# Side-chain edits in a minibinder against a bacterial ABM domain

Target, a bacterial ABM domain-containing protein: MAVKILIKRKFKHGNIQAASRFVINNRSGAMQQPGYISSETLRSIDDKDKILVVSMWENMEAWEAWKNSEIRKANVAELNDYLIGEAEYERYSLGLPLE

Starting binder, 78 residues: SRRRRRRRRAIRRFLRAARAGFGGDPNDPEYRHFARIVRNNVDQEDFLESISRYLKQRGLSGLVDLLERFVREYRALR

Predicted structure:
Amino acid sequence: MAVKILIKRKFKHGNIQAASRFVINNRSGAMQQPGYISSETLRSIDDKDKILVVSMWENMEAWEAWKNSEIRKANVAELNDYLIGEAEYERYSLGLPLE
Amino acid sequence: SRRRRRRRRAIRRFLRAARAGFGGDPNDPEYRHFARIVRNNVDQEDFLESISRYLKQRGLSGLVDLLERFVREYRALR
């Protein structure tokens, strides 16, 4: 079942430009992965240092393979010095249960 | 609407033209994966840069000029 992964990040003041480079690098890497469907990047209207990435994957196995890949780990590690705290992850399946 | 129809037509033309870069087979798994990425991500602000990088990483740099022309056309259909 398809899943959406929400990744919330807060950047240190003045460091939001690092988000643009990370998004391009990380999305191009994710695009290479089996099971990738889409992603979008949103800026918080209320906090200009806060970024939300919403990605969609065919299943949790595809997401977990990408999350645990050395490519993604390297991209995330490069971003850590620009962040306040850790990224927050939320995972959603599509739809409500029918029964 | 007319805009939605023009946008779908532009995507179809691009994907048909790009197929040759994958050997011409519409059922090629790599081509089908690319086509799905395009259809689901074309409206992202960084689409051109992200997809260009994807193509280069897969040894498909020959498609980058076609991609750039497509994105320019697609965005002009606003």

The site comprised a target helix bearing I24, N25, R27, S28, M31 and Q32, a strand running from I37 to T41, and loop residues including Y36 and E58. Binder helix 3 lay against the target helix, while binder helix 2 and the following loop reached the strand.

All structures and effects on binding came from computational prediction and are plausible estimates, not measurements. Each variant was built on and compared with the incumbent, the best design up to that point.

## Helix 3 and the target helix

The first edit, I51F, replaced a binder isoleucine that packed on target M31. Predicted binding was stronger, and the variant became the incumbent. F51 kept the contact, and binder F47 now also reached M31. Aromatic rings pair well with methionine, so the gain probably reflected better enclosure of this side chain.

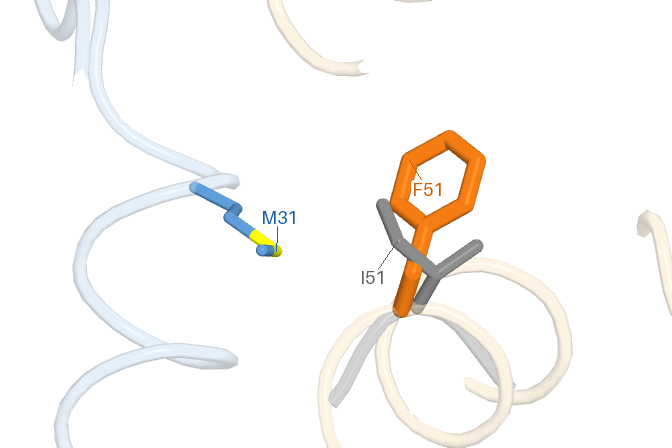
Binder edit I51F beside target M31, with the old side chain in gray, the new one in orange and target residues in blue. These views use one predicted model apiece and draw its polar contacts as dashes; the text counts only contacts that most of the models share.

E49Y and S50V together changed binder residues that rested on target I24 and R27, respectively. The pair was predicted to destabilize the complex and was dropped. Y49 stayed on I24, and V50 touched target R27, S28 and M31, but binder F47 and F51 both lost M31. The branched valine may have crowded them out, although the two edits were not separated here.

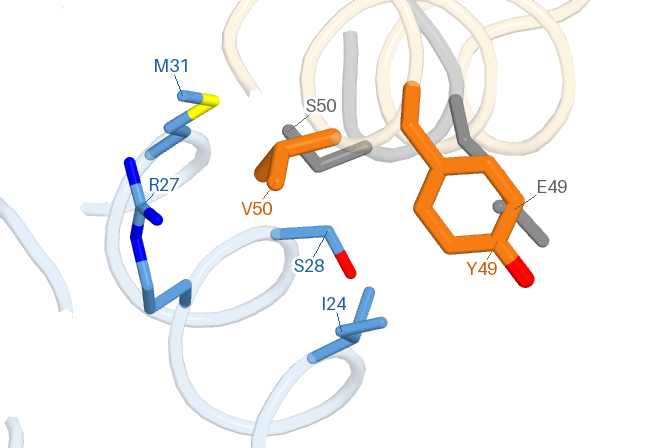
Binder edits S50V and E49Y with target I24, R27, S28 and M31.

R53V removed a binder arginine that hydrogen-bonded to target N25 and packed on S28. It was expected to hurt binding and was not kept. V53 touched only S28, and binder R58 lost a hydrogen bond to target Q32, while binder D46 gained hydrogen bonds to target R27 and T41. Valine was perhaps too short to cover this patch, and its β-branched shape suits helices poorly.

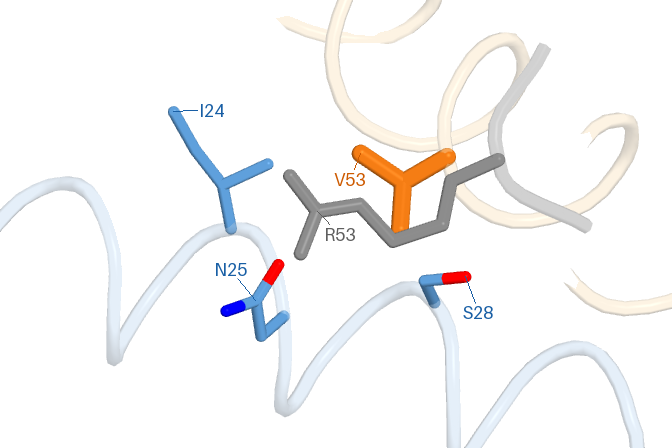
Binder edit R53V with target I24, N25 and S28.

R53L replaced the same arginine, together with G21A at a helix 1 position with no lasting target contact. This combination was predicted to be advantageous, and both edits were carried forward. L53 packed on target N25 and S28, and S28 gained hydrogen bonds with binder Q57 and the backbone of binder S50 and Y54. The arginine's bond to N25 thus appeared dispensable. Leucine may have seated the helix more closely, and alanine may have steadied helix 1, but neither edit was tested alone.

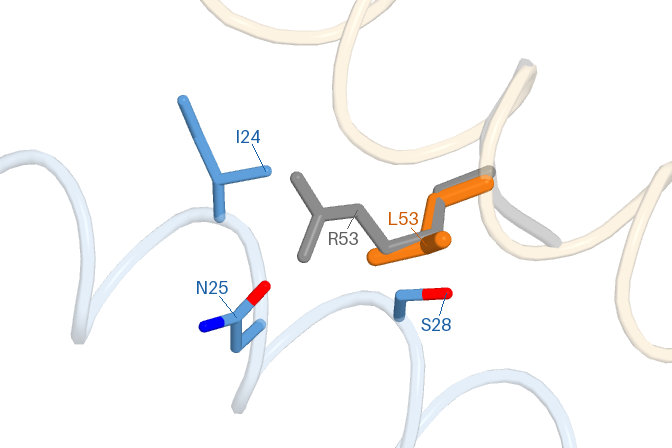
Binder edit R53L with target I24, N25 and S28.

## The polar margins

Q44A and Q57T shortened two binder glutamines: Q44 lay against target E40, and Q57 hydrogen-bonded to target S28 and Q32. Predicted binding was weaker, so the incumbent stood. Both new side chains only grazed the target, and backbone hydrogen bonds were lost between binder R36 and target Y36 and between binder S50 and target S28. Reduced contact at either margin could have been responsible.

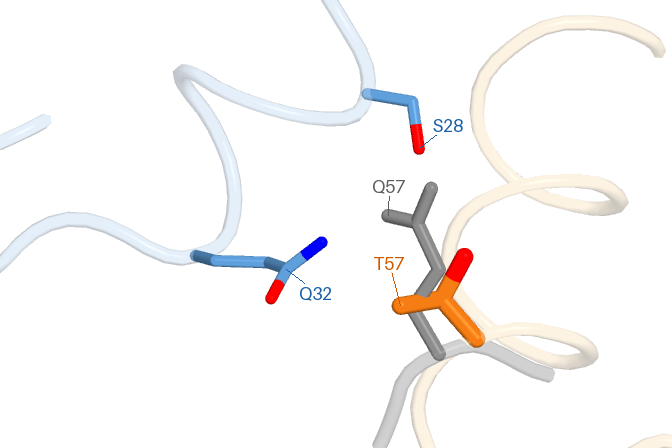
Binder edit Q57T with target S28 and Q32.

Binder R36 formed a salt bridge with target E58 and a hydrogen bond to the backbone of target Y36. Its replacement, R36W, was predicted to be damaging and was discarded. Tryptophan kept the backbone bond and packed on target I37, but lost E58, and binder F47 and F51 lost target M31. The added nonpolar surface apparently did not make up for the charge pair and the disturbed packing.

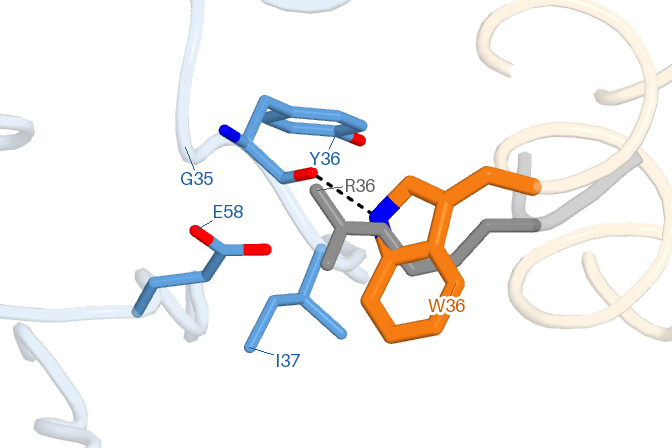
Binder edit R36W with target G35, Y36, I37 and E58.

The next variant combined Q44E, at the binder residue touching target E40, with F51L, at the ring on target M31. Predicted binding was essentially unchanged, and neither edit was adopted at this step. E44 formed a salt bridge with target R27 and a hydrogen bond to the backbone of target T41, though it sat near the like-charged E40. L51 still touched M31, but binder F47 no longer did. A gain in the loop may have offset poorer packing, or both effects may have been small.

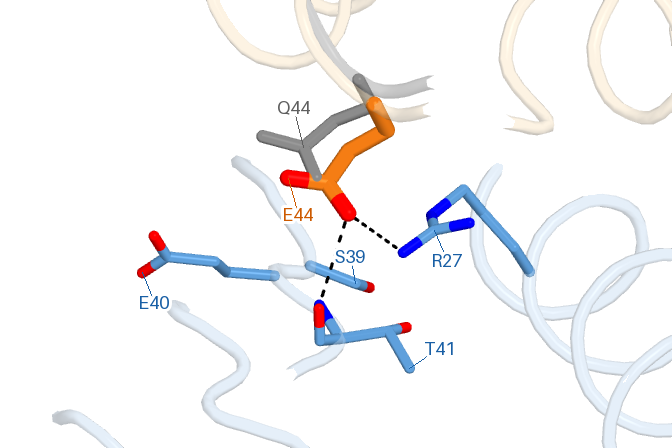
Binder edit Q44E with target R27, S39, E40 and T41.

H33N and L53I altered a binder histidine bonded to the backbone of target M31 and the leucine lying on target N25 and S28. The pair was expected to hurt and was set aside. N33 scarcely reached M31, I53 retained only S28, and the salt bridge from binder R36 to target E58 disappeared. Isoleucine is β-branched like valine, which suggested a shared difficulty at position 53, but the lost histidine bond was an equally possible cause.

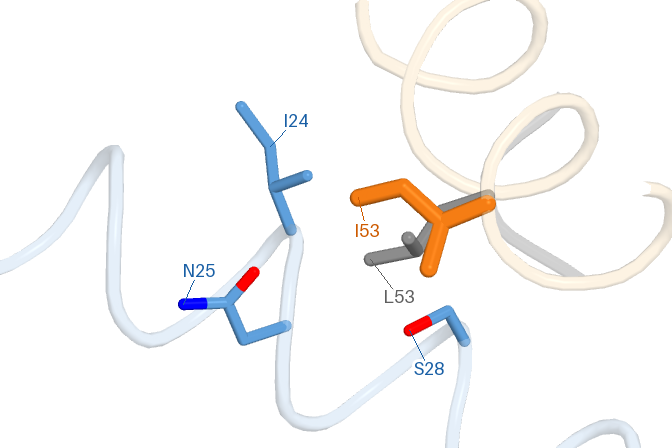
Binder edit L53I with target I24, N25 and S28.

## The surroundings of target M31, Q32 and I37

Binder Y54 packed on target M31 and Q32, and binder R58 on Q32. With Y54L and R58K together, predicted binding was far weaker, and the variant was rejected. Both replacements retained these partners, but binder F51 lost M31 and binder R36 no longer packed on target E58. Removing the broad tyrosine ring may have loosened the interface, although the contacts did not fully explain so large a drop, and R58K may have contributed.

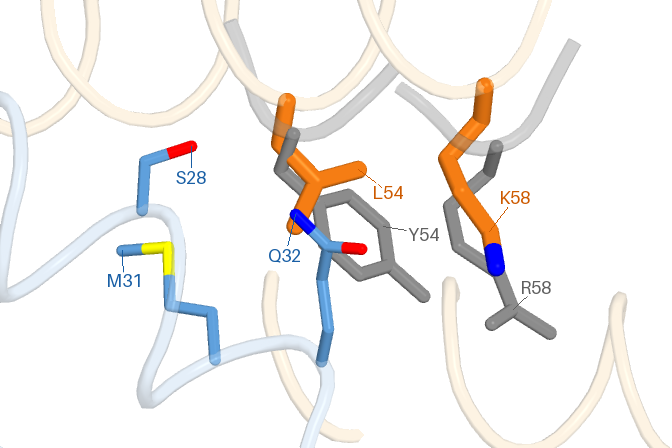
Binder edits Y54L and R58K with target S28, M31 and Q32.

R36Y and F51A replaced the binder arginine paired with target E58 and the phenylalanine on target M31. They were predicted to destabilize the complex and were not retained. The new tyrosine packed on target I37 and hydrogen-bonded to E58, but lacked the arginine's charge and backbone bond. A51 made only marginal contact with M31. Either loss could have accounted for the result.

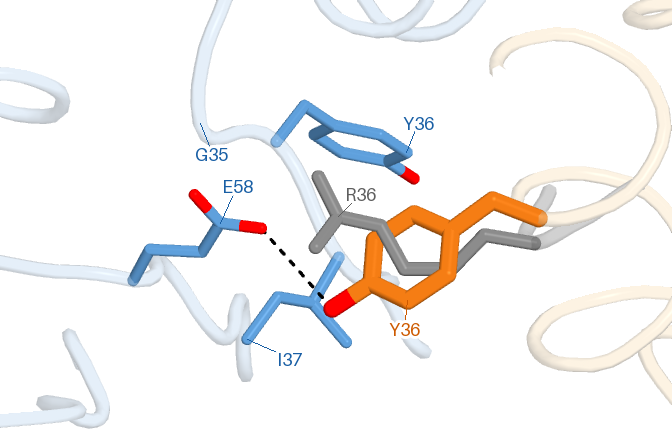
Binder edit R36Y with target G35, Y36, I37 and E58.

Y54H changed only the binder tyrosine covering target M31 and Q32. Predicted binding weakened, and the tyrosine stayed. H54 kept both partners and the backbone bond to target S28, and also packed on S28, so no missing contact explained the outcome. Its smaller, more polar ring was presumably a poorer cover for methionine.

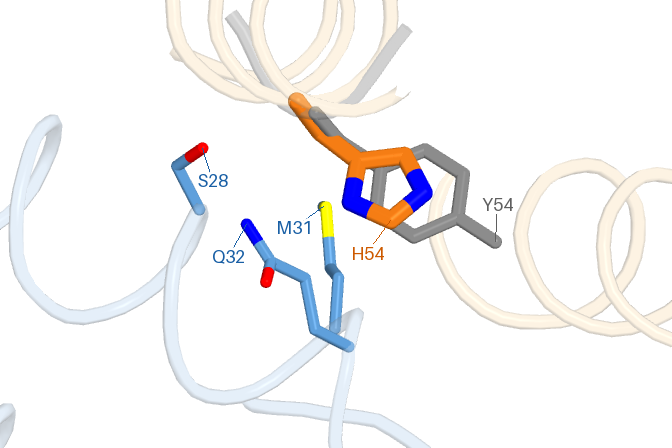
Binder edit Y54H with target S28, M31 and Q32.

N40F introduced a ring where the binder asparagine rested on target I37. It was predicted to be tolerated, without clear benefit, and the incumbent was retained. F40 also packed on I37, while binder F47 lost target M31 and binder L53 lost target N25. Any gain from a nonpolar partner for I37 seemed small or was cancelled elsewhere.

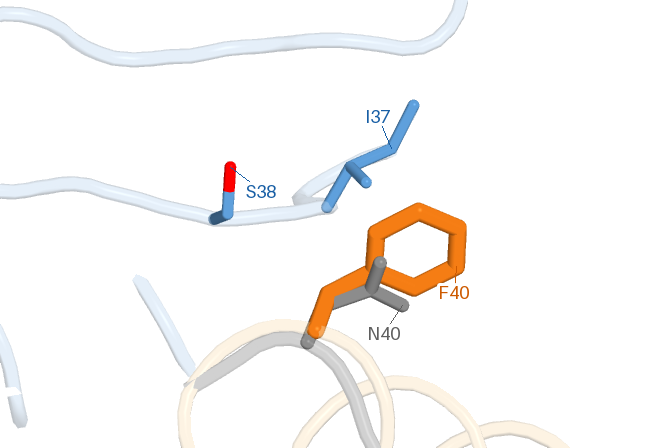
Binder edit N40F with target I37 and S38.

## The binder's outer surface, loop and helical faces

R16A removed an arginine from binder helix 1 that had no persistent target contact. Predicted binding hardly changed, and the edit was not carried forward. A16 likewise made no lasting contact, consistent with a position outside the interface.

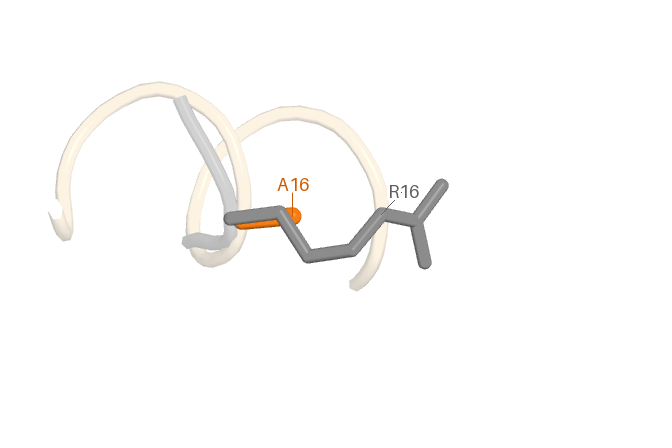
Binder edit R16A, with no target residue near enough to be drawn.

Q44E was then paired with Q57A, replacing the binder glutamine on target E40 and the one hydrogen-bonded to target S28 and Q32. The variant was predicted to stabilize the complex and became the incumbent. E44 again paired with target R27 and bonded to the backbone of target T41, despite the nearby E40. A57 only brushed Q32, and binder L53 and R58 lost their packing on target N25 and Q32, respectively. Binder R36 and D46 gained contact with target I37 and I24, respectively. The new loop interactions were a plausible source of the gain, but helix-favoring alanine may also have helped, and neither edit was isolated.

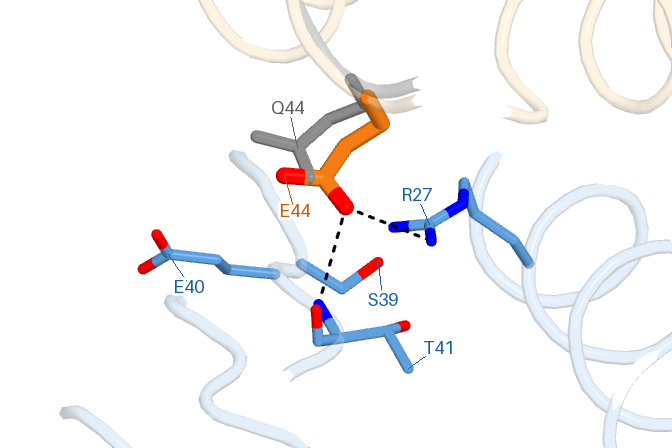
Binder edit Q44E with target R27, S39, E40 and T41.

S50V was tested alone, at a binder serine that packed on target I24 and R27 and bonded through its backbone to target S28. It was predicted to be severely damaging and was rejected. V50 contacted R27, S28 and M31, but lost I24 and the backbone bond, while binder E44 no longer packed on R27. As with the earlier variant containing S50V, the result suggested too little room for a branched side chain between the helices.

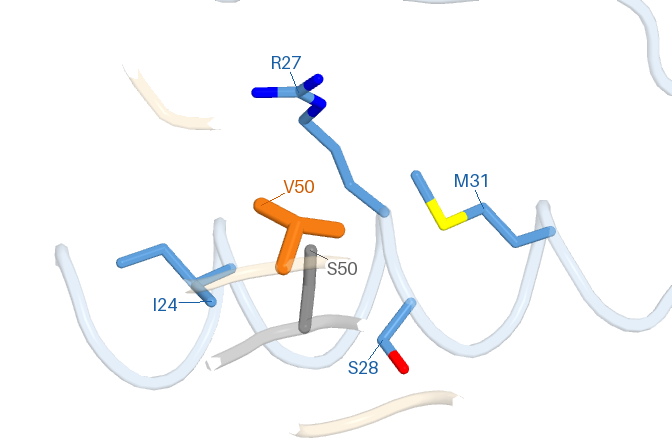
Binder edit S50V with target I24, R27, S28 and M31.

R32Q, at a binder position without stable target contact, was combined with N40F, at the asparagine on target I37. Predicted binding stayed about level, and neither edit was kept. Binder Q32 formed no lasting contact and F40 packed on target I37, again suggesting little reward for a ring there.

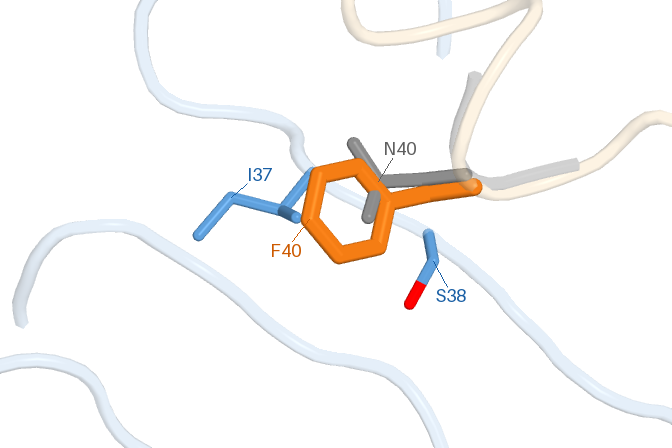
Binder edit N40F with target I37 and S38.

## The resulting interface

The best design carried G21A, Q44E, I51F, R53L and Q57A. Its predicted binding was far stronger than that of the starting design, and its interface was modelled with confidence.

Final binder: SRRRRRRRRAIRRFLRAARAAFGGDPNDPEYRHFARIVRNNVDEEDFLESFSLYLKARGLSGLVDLLERFVREYRALR

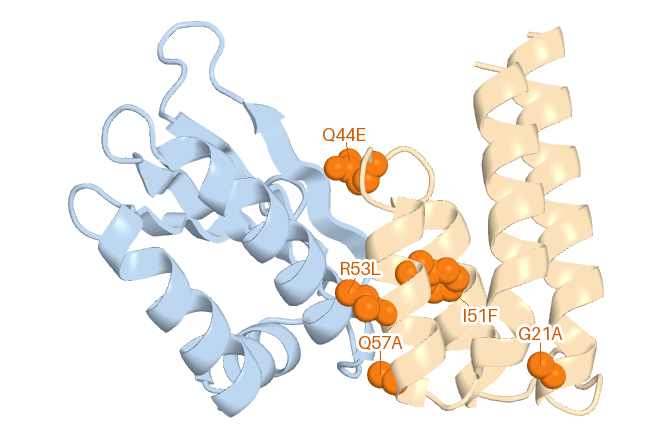
The whole final complex, with the target in pale blue, the binder in pale orange and the side chains that differ from the start as orange spheres.

The predictions favored a large, mostly aromatic cover for target M31, supplied by binder F47, F51 and Y54 together with binder I37. Phenylalanine was preferred to isoleucine at position 51, and tyrosine to histidine at 54. Against the target helix, they favored a small serine at 50 and leucine at 53, although leucine entered alongside another edit.

Around this core, the favored design matched the target's charges: binder R36 faced target E58, and binder E44 and D46 faced target R27. Binder H33 and N41 supplied hydrogen bonds to the target backbone, though H33 was changed only in a pair and N41 was never varied. Glutamine at 57 was dispensable when E44 was present, and edits at binder positions 16, 32 and 40 made little predicted difference. The predictions argued against β-branched residues at 50 and 53, aromatic replacements for R36, and smaller side chains at 54.